Side-chain swaps in an antibody Fv against YedF

Our target was the sulfurtransferase-like selenium metabolism protein YedF, from Planctomycetota: MARSCVESLGNKKRAAYTPDMSTLIVIKRTQLGEGDPALGQKVLGTFLRKAIAIDELTTIAFFNSGVQLTTAESPVLAELTMLEERGVDILPCGTCAEHYGITPAVGKISNMDDIIMEMNRATKIIDL

We began with this antibody Fv: VH: EVTLKESGPALVKPTQTLTLTCTFSGFSFSTTKVRIGWIRQPPGKALEWLANINYNNVKMYNPSLKNRLTISKDTSKNQVVLTMTNMDPVDTATYYCARLVVSEETVWGQGTMVTVSS VL: DIQMTQSPSSLSASVGDRVTITCLASEDIFEFVAWYQQKPGKAPKLLIYAADDLASGVPSRFSGSGSGTDYTLTISSLQPEDFATYYCQQFNFSLITFGGGTKVEIK

A model of the two together, with the target as the first chain:
């Protein structure tokens, strides 16, 4: 029972020590993938509309030109607003936002240290 | 548990400015990432959106009424205020505030009737 | 801005009938659609959000469907308490638009 119990406790301990599941999405541009920009923007919009179905989605981080997606002029503003209202944190990188001169309409300006912390906490990272 | 309540004058004269206050409880802008909006309904007519404000203080207005509307919030008092200038008898309506989210957590106030007449 | 054309503006139906109400958007609204029921003197009550998600406490005879520009509210078997006016609403962060309403009356 002791060694067999430890393996059973190991499974229970593994479950007890497993951190809460969390999924982070990273977006680095205004479209999904390389190629036709119109198609890439359409596909990104479709992805974001369906992203609430992703298990344990907690955070979307934005870098580079991707920070422009958080502005009032964004073609995906409605999608990001819906995700935020359902508890997803929307985190545009502050350095990138300053470079592009943008003010977020959705989400809250973040920084590299906090985004790396979110990367460390995530059990799954979806890089777009 | 989540409630919103509209308050303001029941009667306004033409050309006056209407000020309506939405007081809410069960949440705050500091704890919840939501939008609060104003919608009106003239007697026997369709619902018309006026304005909304979110927790980041982003404000959106109905384009046909934009010149007459101002929306603001006081997070510490759990209040949203709508101001509408140059009132006219056609603005007679029930005015609602609502927590507008893309979820079942959307909640409406009971509404307040505002009559505009001499 | 986005216009919502709701049809019919009114209809008469009997208890047990299947009722279908349609909203047509002037451009793709990507399922950002809510449906409300409103009875006289009352605030609108949410029935459906995100085009097809049933709100808590709403009977399963109510359903929503659609995509793109075409959205539908269906009542599979009309009940006496369902005689009311129904509104569709689209919203994105930029603008919110309601349909003109559909009054469902007892035949």
């Amino acid at each position: 029972m002791a060694r067999s119990c430890v393996e059973s406790l190991g499974n229970k301990k593994r479950a007890a020590y497993t951190p809460d599941m969390s999924t982070l999405i990273v977006i680095k541009r205004t479209q999904l993938g390389e190629g036709d920009p119109a198609l890439g923007q359409k596909v990104l919009g479709t992805f974001l509309r369906k992203a609430i179905a992703i298990d344990e989605l907690t955070t979307i981080a934005f870098f580079n030109s991707g920070v422009q997606l958080t502005t009032a002029e964004s073609p995906v503003l409605a999608e990001l607003t819906m995700l935020e209202e359902r508890g997803v944190d929307i985190l545009p990188c502050g350095t990138c936002a300053e470079h592009y001169g943008i003010t977020p309409a959705v989400g809250k300006i973040s920084n590299m240290d906090d985004i790396i912390m979110e990367m460390n906490r995530a059990t799954k990272i979806i890089d777009l | 548990e989540v409630t919103l309540k509209e308050s303001g004058p029941a009667l306004v004269k033409p050309t006056q400015t209407l000020t309506l206050t939405c007081t809410f409880s069960g949440f705050s802008f500091s704890t919840t990432k939501v939008r609060i909006g104003w919608i009106r309904q003239p007697p026997g007519k369709a619902l018309e959106w006026l304005a909304n404000i979110n927790y980041n203080n982003v404000k959106m207005y109905n384009p046909s009424l934009k010149n007459r509307l101002t929306i603001s919030k006081d997070t510490s008092k759990n209040q949203v205020v709508l101001t509408m200038t140059n009132m006219d008898p056609v603005d007679t309506a029930t005015y609602y505030c609502a927590r507008l989210v893309v979820s079942e957590e959307t909640v409406w106030g009971q509404g307040t009737m505002v009559t505009v007449s001499s | 801005d986005i216009q919502m054309t709701q049809s019919p503006s009114s209809l008469s139906a009997s208890v047990g009938d299947r009722v279908t109400i349609t909203c047509l958007a002037s451009e793709d609204i990507f399922e950002f659609v809510a449906w409300y029921q409103q009875k006289p003197g009352k605030a609108p009550k949410l029935l459906i959000y995100a085009a097809d998600d049933l709100a808590s406490g709403v009977p399963s005879r109510f359903s929503g469907s659609g995509s793109g520009t075409d959205y539908t509210l269906t009542i599979s078997s009309l009940q006496p308490e369902d005689f009311a006016t129904y509104y569709c609403q689209q919203f994105n962060f930029s603008l919110i638009t309601f349909g003109g309403g559909t009054k469902v009356e007892i035949k």

The site centered on a helical stretch of YedF, where Leu77, Ala78, Thr81 and Met82 offered a largely nonpolar surface beside the charged Glu79, Glu84, Glu85 and Arg86. Around it lay helical Arg49, strand residue Asp89, and loop residues Ala72 and Pro104 through Gly107.

Every structure here was computed, and every effect on binding came from a calculation rather than a measurement. Each candidate was compared with the parent sequence, meaning the best design up to that point. Residues are numbered sequentially along each chain.

1. We started with three light-chain swaps, F32N, N92I and F93W. Phe32 had rested against the target's Arg49, Ala78, Glu79 and Met82, Asn92 had met Ala78, and Phe93 had grazed Leu77 and Ala78. The candidate scored far below the parent sequence and was dropped. It had no reliable pose, so contacts could not explain the result, although losing the broad aromatic face of Phe32 was a plausible cause.

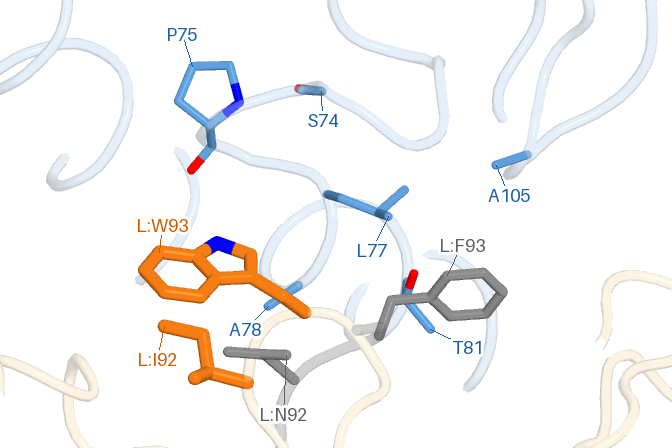
Light-chain F93W and N92I, overlaid on the parent's pose near target Pro75, Leu77, Ala78 and Thr81, with old side chains gray, new ones orange and target residues blue. Dashes in these pictures mark polar contacts in a single prediction; the text follows the consensus of the predictions, so the two can differ.

2. Heavy-chain V101S replaced a CDR-H3 valine that had pressed against target Glu85. This swap was predicted to be beneficial and was carried forward. The serine hydrogen-bonded to Glu85, and neighboring heavy-chain Val102 gained contact with target Thr81. A carboxylate probably found a better partner in a hydroxyl than in methyl groups.

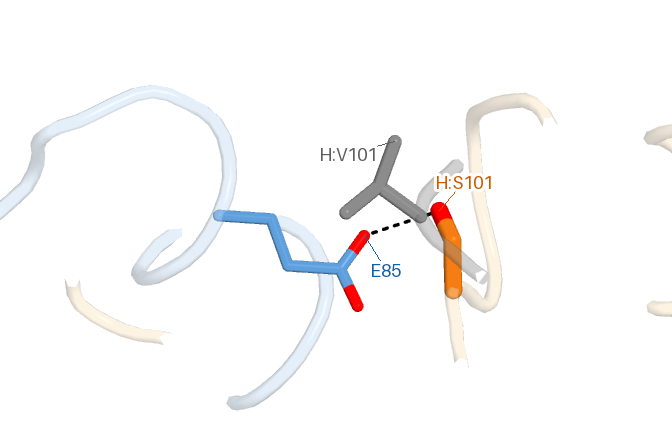
Heavy-chain V101S beside target Glu85.

3. Light-chain F93P changed a CDR-L3 residue that by now leaned on target Pro75. The candidate scored above the parent sequence and took its place. Proline settled against Leu77, Ala78 and Thr81, suggesting that its compact ring fitted this face of the target helix better than a projecting aromatic group did.

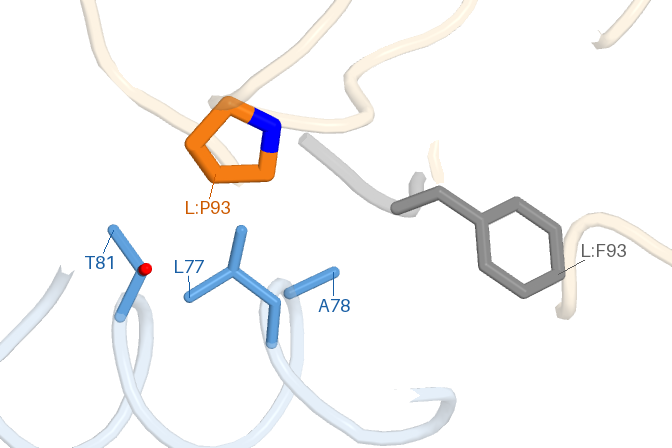
Light-chain F93P with target Leu77, Ala78 and Thr81, the old binder overlaid on the new pose.

4. Next came heavy-chain K33P and V102D with light-chain F32I. Lys33 had touched target Glu84 and formed a salt bridge with Asp89. Val102 had met Thr81 and bonded through its backbone to Glu85, while Phe32 had covered Arg49, Ala78, Glu79 and Met82. The combination was predicted to be severely damaging and was discarded. In an altered pose, Pro33 kept only Glu84 and Ile32 only Met82, while Asp102 touched Met82 and paired with Arg86. That salt bridge apparently could not repay the losses, though no single swap could be blamed.

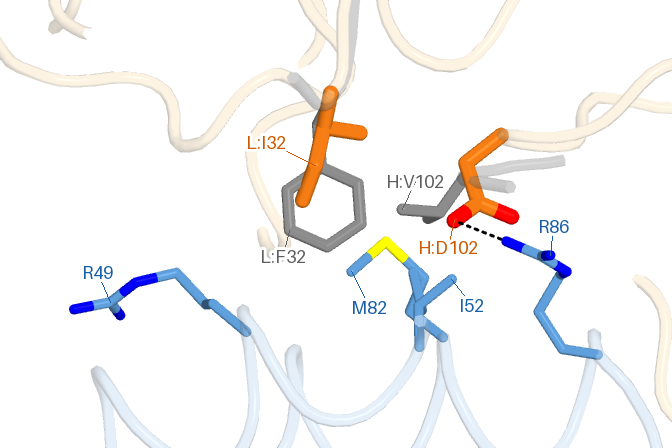
Heavy-chain V102D and light-chain F32I with target Arg49, Ile52, Met82 and Arg86, the old binder overlaid on the new pose.

5. Heavy-chain K33R exchanged the CDR-H1 lysine that had lain against target Glu84 and paired with Asp89. The swap was predicted to be neutral, so the parent sequence stood. Arginine preserved both interactions and added hydrogen bonds to the target backbone at Glu84, Gly87 and Val88. Such bonds replace bonds to water, which may be why they brought no net gain.

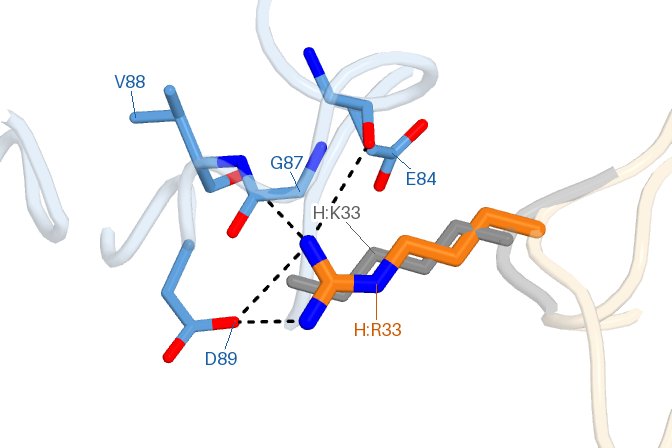
Heavy-chain K33R among target Glu84, Gly87, Val88 and Asp89.

6. This candidate combined heavy-chain M60F and V102I with light-chain N92Q. Met60 had only brushed target Leu77 and Ala105, Val102 had engaged Thr81 and Glu85, and Asn92 had skimmed Leu77. By the model it was more likely to bind, and all three swaps were kept. Phe60 lay against Ala72 and Ala105, Ile102 added Ala78 to the valine's contacts, and Gln92 just reached Ala78. Fuller nonpolar packing probably helped, even as heavy-chain Arg35 lost its salt bridge to target Glu85, but the credit belonged to the set.

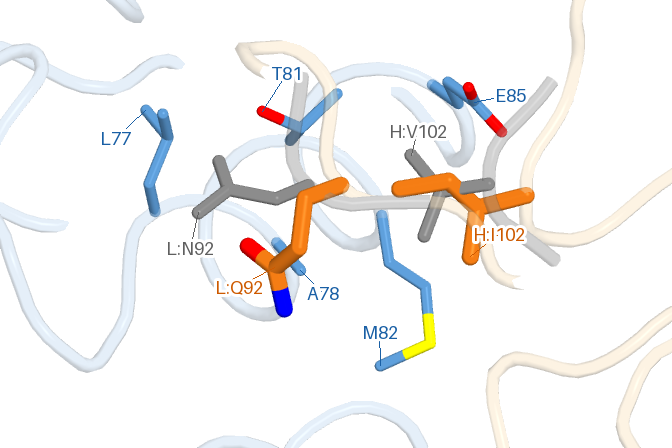
Heavy-chain V102I and light-chain N92Q along target Leu77, Ala78, Thr81, Met82 and Glu85.

7. Heavy-chain N56T and V58S arrived with light-chain F30I. In CDR-H2, Asn56 had hydrogen-bonded to the backbone of target Gly107 and Val58 had rested on Ala105; in CDR-L1, Phe30 had lain against Arg49. The set was predicted to be strongly deleterious and was left behind. Thr56 touched target Lys108 instead, Ser58 kept Ala105 and bonded to the Pro104 backbone, and Ile30 scarcely reached Arg49 or Glu79. The lost Gly107 bond, the thinner Arg49 contact, or both may have been responsible.

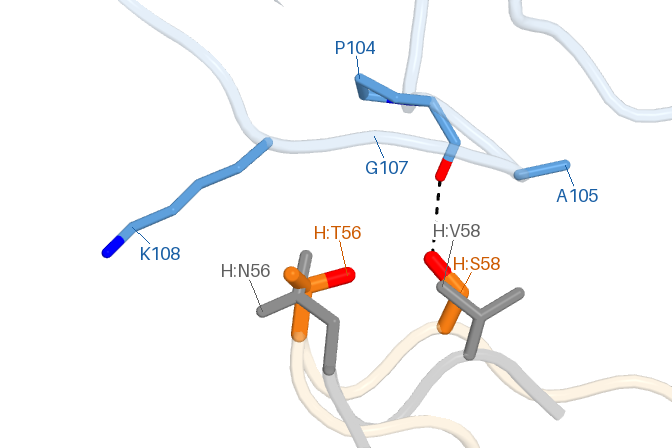
Heavy-chain V58S and N56T beside target Pro104, Ala105, Gly107 and Lys108.

8. Here heavy-chain R35I joined light-chain F30E and F91W. Arg35 had grazed target Ala105, Phe30 had leaned on Arg49, and Phe91 had brushed Ala78. The candidate scored level with the parent sequence and was not adopted. Glu30 formed a salt bridge with Arg49, Ile35 skimmed Thr81, and Trp91 found no lasting partner. Elsewhere, heavy-chain Lys33 paired with target Glu84, and heavy-chain Asn54 and Tyr55 bonded to the backbones of Ala105 and Gly107. The contacts did not explain why these additions yielded nothing.

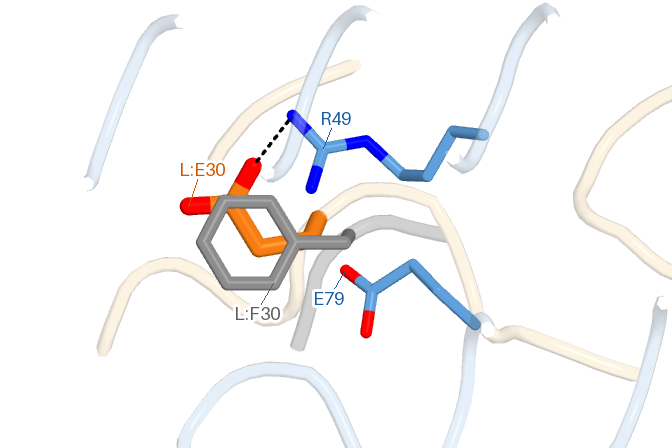
Light-chain F30E near target Arg49 and Glu79.

9. The heavy chain then received V58I, I102H and S103E. Val58 had touched target Ala105, and Ile102 had covered Ala78 and Thr81 with a backbone bond to Glu85. Ser103 had met Arg86 and bonded to Glu85 through both backbone and hydroxyl. These swaps were predicted to be harmful and were not retained. Ile58 added Val106, His102 traded Ala78 for Met82 and further contact with Glu85, and Glu103 paired with Arg86 but released Glu85. Heavy-chain Arg35 regained its Glu85 bridge, while Phe60 lost target Ala72. An acid near Glu85, or a polar ring on the nonpolar patch, may have outweighed the gains.

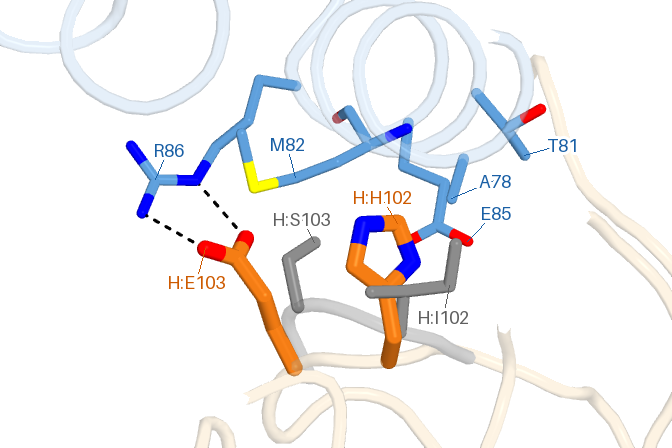
Heavy-chain I102H and S103E with target Ala78, Thr81, Met82, Glu85 and Arg86.

10. Light-chain F30Y added a hydroxyl to the ring that had rested on target Arg49. It was predicted to be harmless but no improvement, and phenylalanine stayed. Tyrosine made the same contact, suggesting that the shared ring did the work.

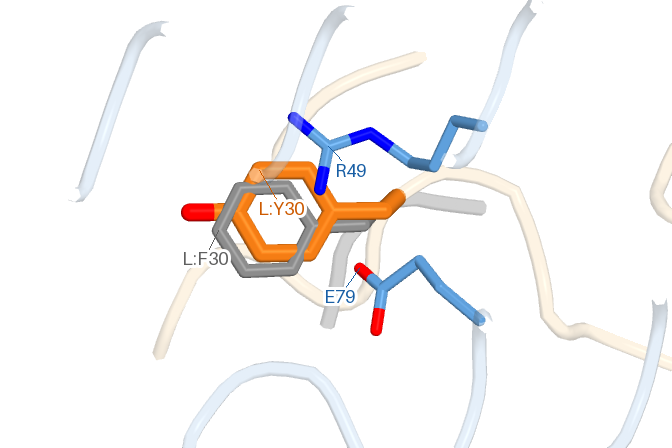
Light-chain F30Y near target Arg49 and Glu79.

11. Heavy-chain Y55Q replaced a CDR-H2 tyrosine that had both lain against target Glu84 and hydrogen-bonded to it. The candidate scored about the same as the parent sequence, which remained in place. Glutamine hardly reached Glu84, so the tyrosine's contacts were probably worth less than they looked.

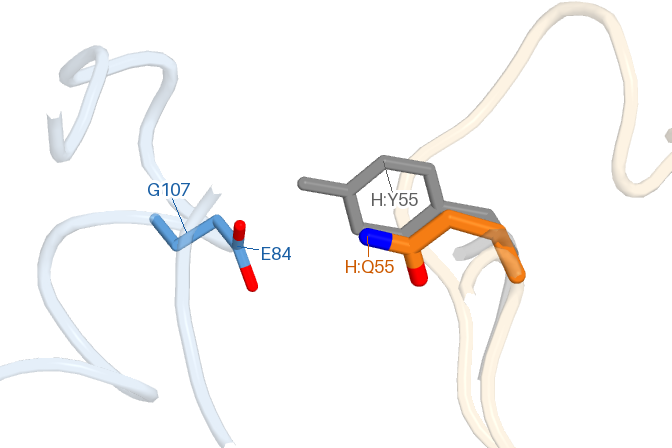
Heavy-chain Y55Q with target Glu84 and Gly107.

12. Light-chain P93Y exchanged the proline seated on target Leu77, Ala78 and Thr81. By the model this candidate was far less likely to bind, and proline was retained. Tyrosine left those residues for Pro75, and renewed contacts from heavy-chain Arg35 to target Thr81 and Glu85 did not compensate. Phenylalanine had sat much the same way, suggesting that large aromatic rings fitted poorly here.

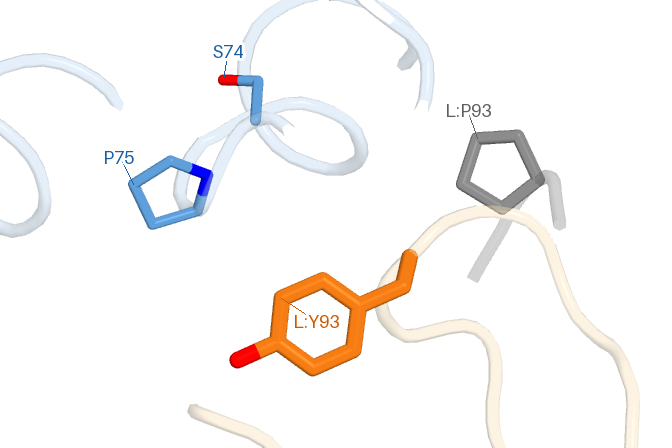
Light-chain P93Y near target Ser74 and Pro75, the old binder overlaid on the new pose.

13. Heavy-chain R35Q and I102L came together. Arg35 had only skimmed target Ala105, while Ile102 had covered Ala78 and Thr81 and bonded through its backbone to Glu85. The pair was predicted to be advantageous and entered the parent sequence. Leu102 kept those contacts and reached Met82, Gln35 had no consistent partner, and heavy-chain Ser103 lost its side-chain bond to Glu85. The heavy-chain Lys33, Asn54 and Tyr55 interactions of candidate 8 reappeared, perhaps because both candidates lacked Arg35. Since they had come without a gain there, leucine's wider reach was an attractive explanation, though it was never tested alone.

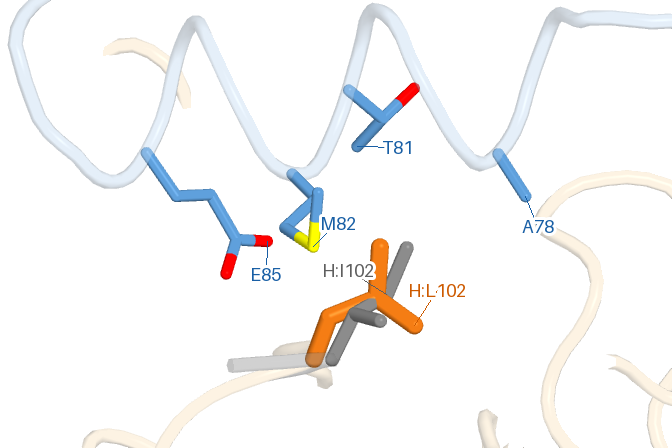
Heavy-chain I102L against target Ala78, Thr81, Met82 and Glu85.

14. Heavy-chain I36V was paired with light-chain Q92N. Ile36 had made no stable contact with the target, and Gln92 had just brushed Ala78. The swaps were predicted to be tolerated, without benefit, and were not kept. Val36 stayed out of contact and Asn92 grazed Leu77 and Ala78, as one might expect of conservative changes at the margins.

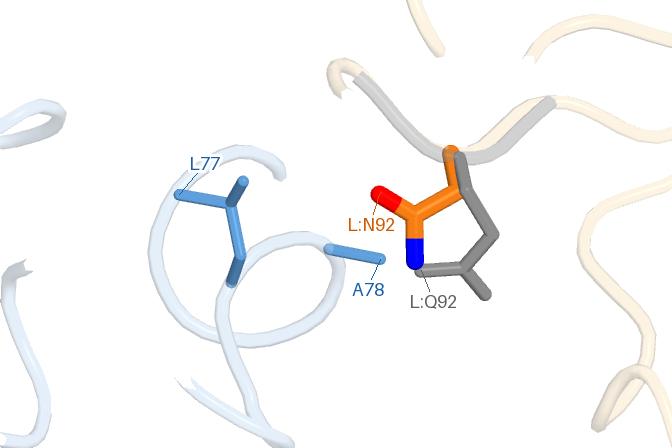
Light-chain Q92N beside target Leu77 and Ala78.

The best design overall was candidate 13, which scored far above the start: VH: EVTLKESGPALVKPTQTLTLTCTFSGFSFSTTKVQIGWIRQPPGKALEWLANINYNNVKFYNPSLKNRLTISKDTSKNQVVLTMTNMDPVDTATYYCARLSLSEETVWGQGTMVTVSS VL: DIQMTQSPSSLSASVGDRVTITCLASEDIFEFVAWYQQKPGKAPKLLIYAADDLASGVPSRFSGSGSGTDYTLTISSLQPEDFATYYCQQFQPSLITFGGGTKVEIK

It carried heavy-chain R35Q, M60F, V101S and V102L with light-chain N92Q and F93P, and its interface was predicted with confidence.

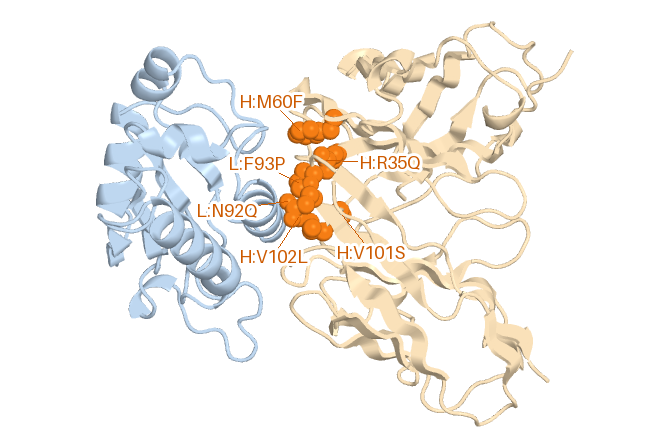
The whole final complex, with YedF pale blue, the binder pale orange and side chains that differ from the start as orange spheres.

So what did YedF want from a binder? Along its helix from Leu77 to Met82, the predictions favored closely fitting nonpolar groups: proline at light-chain 93 and, on evidence from combined swaps, phenylalanine at light-chain 32, leucine at heavy-chain 102 and phenylalanine at heavy-chain 60. At target Glu85 they favored hydrogen-bond donors, supplied by heavy-chain Ser101 and the backbone of the next two residues.

Around that core, the favored designs kept heavy-chain Asn56 and Val58 against the target's Pro104 to Gly107 loop. Lysine and arginine served equally at heavy-chain 33, near target Glu84, and light-chain 30 could meet target Arg49 with an aromatic ring or possibly a glutamate. Heavy-chain 55 accepted glutamine, and light-chain 92 either amide. The predictions argued most directly against large aromatics at light-chain 93, and more tentatively against shrinking light-chain Phe32 or placing acids or histidine in CDR-H3 beside target Glu85. Extra salt bridges and hydrogen bonds were, by themselves, no guarantee of better predicted binding.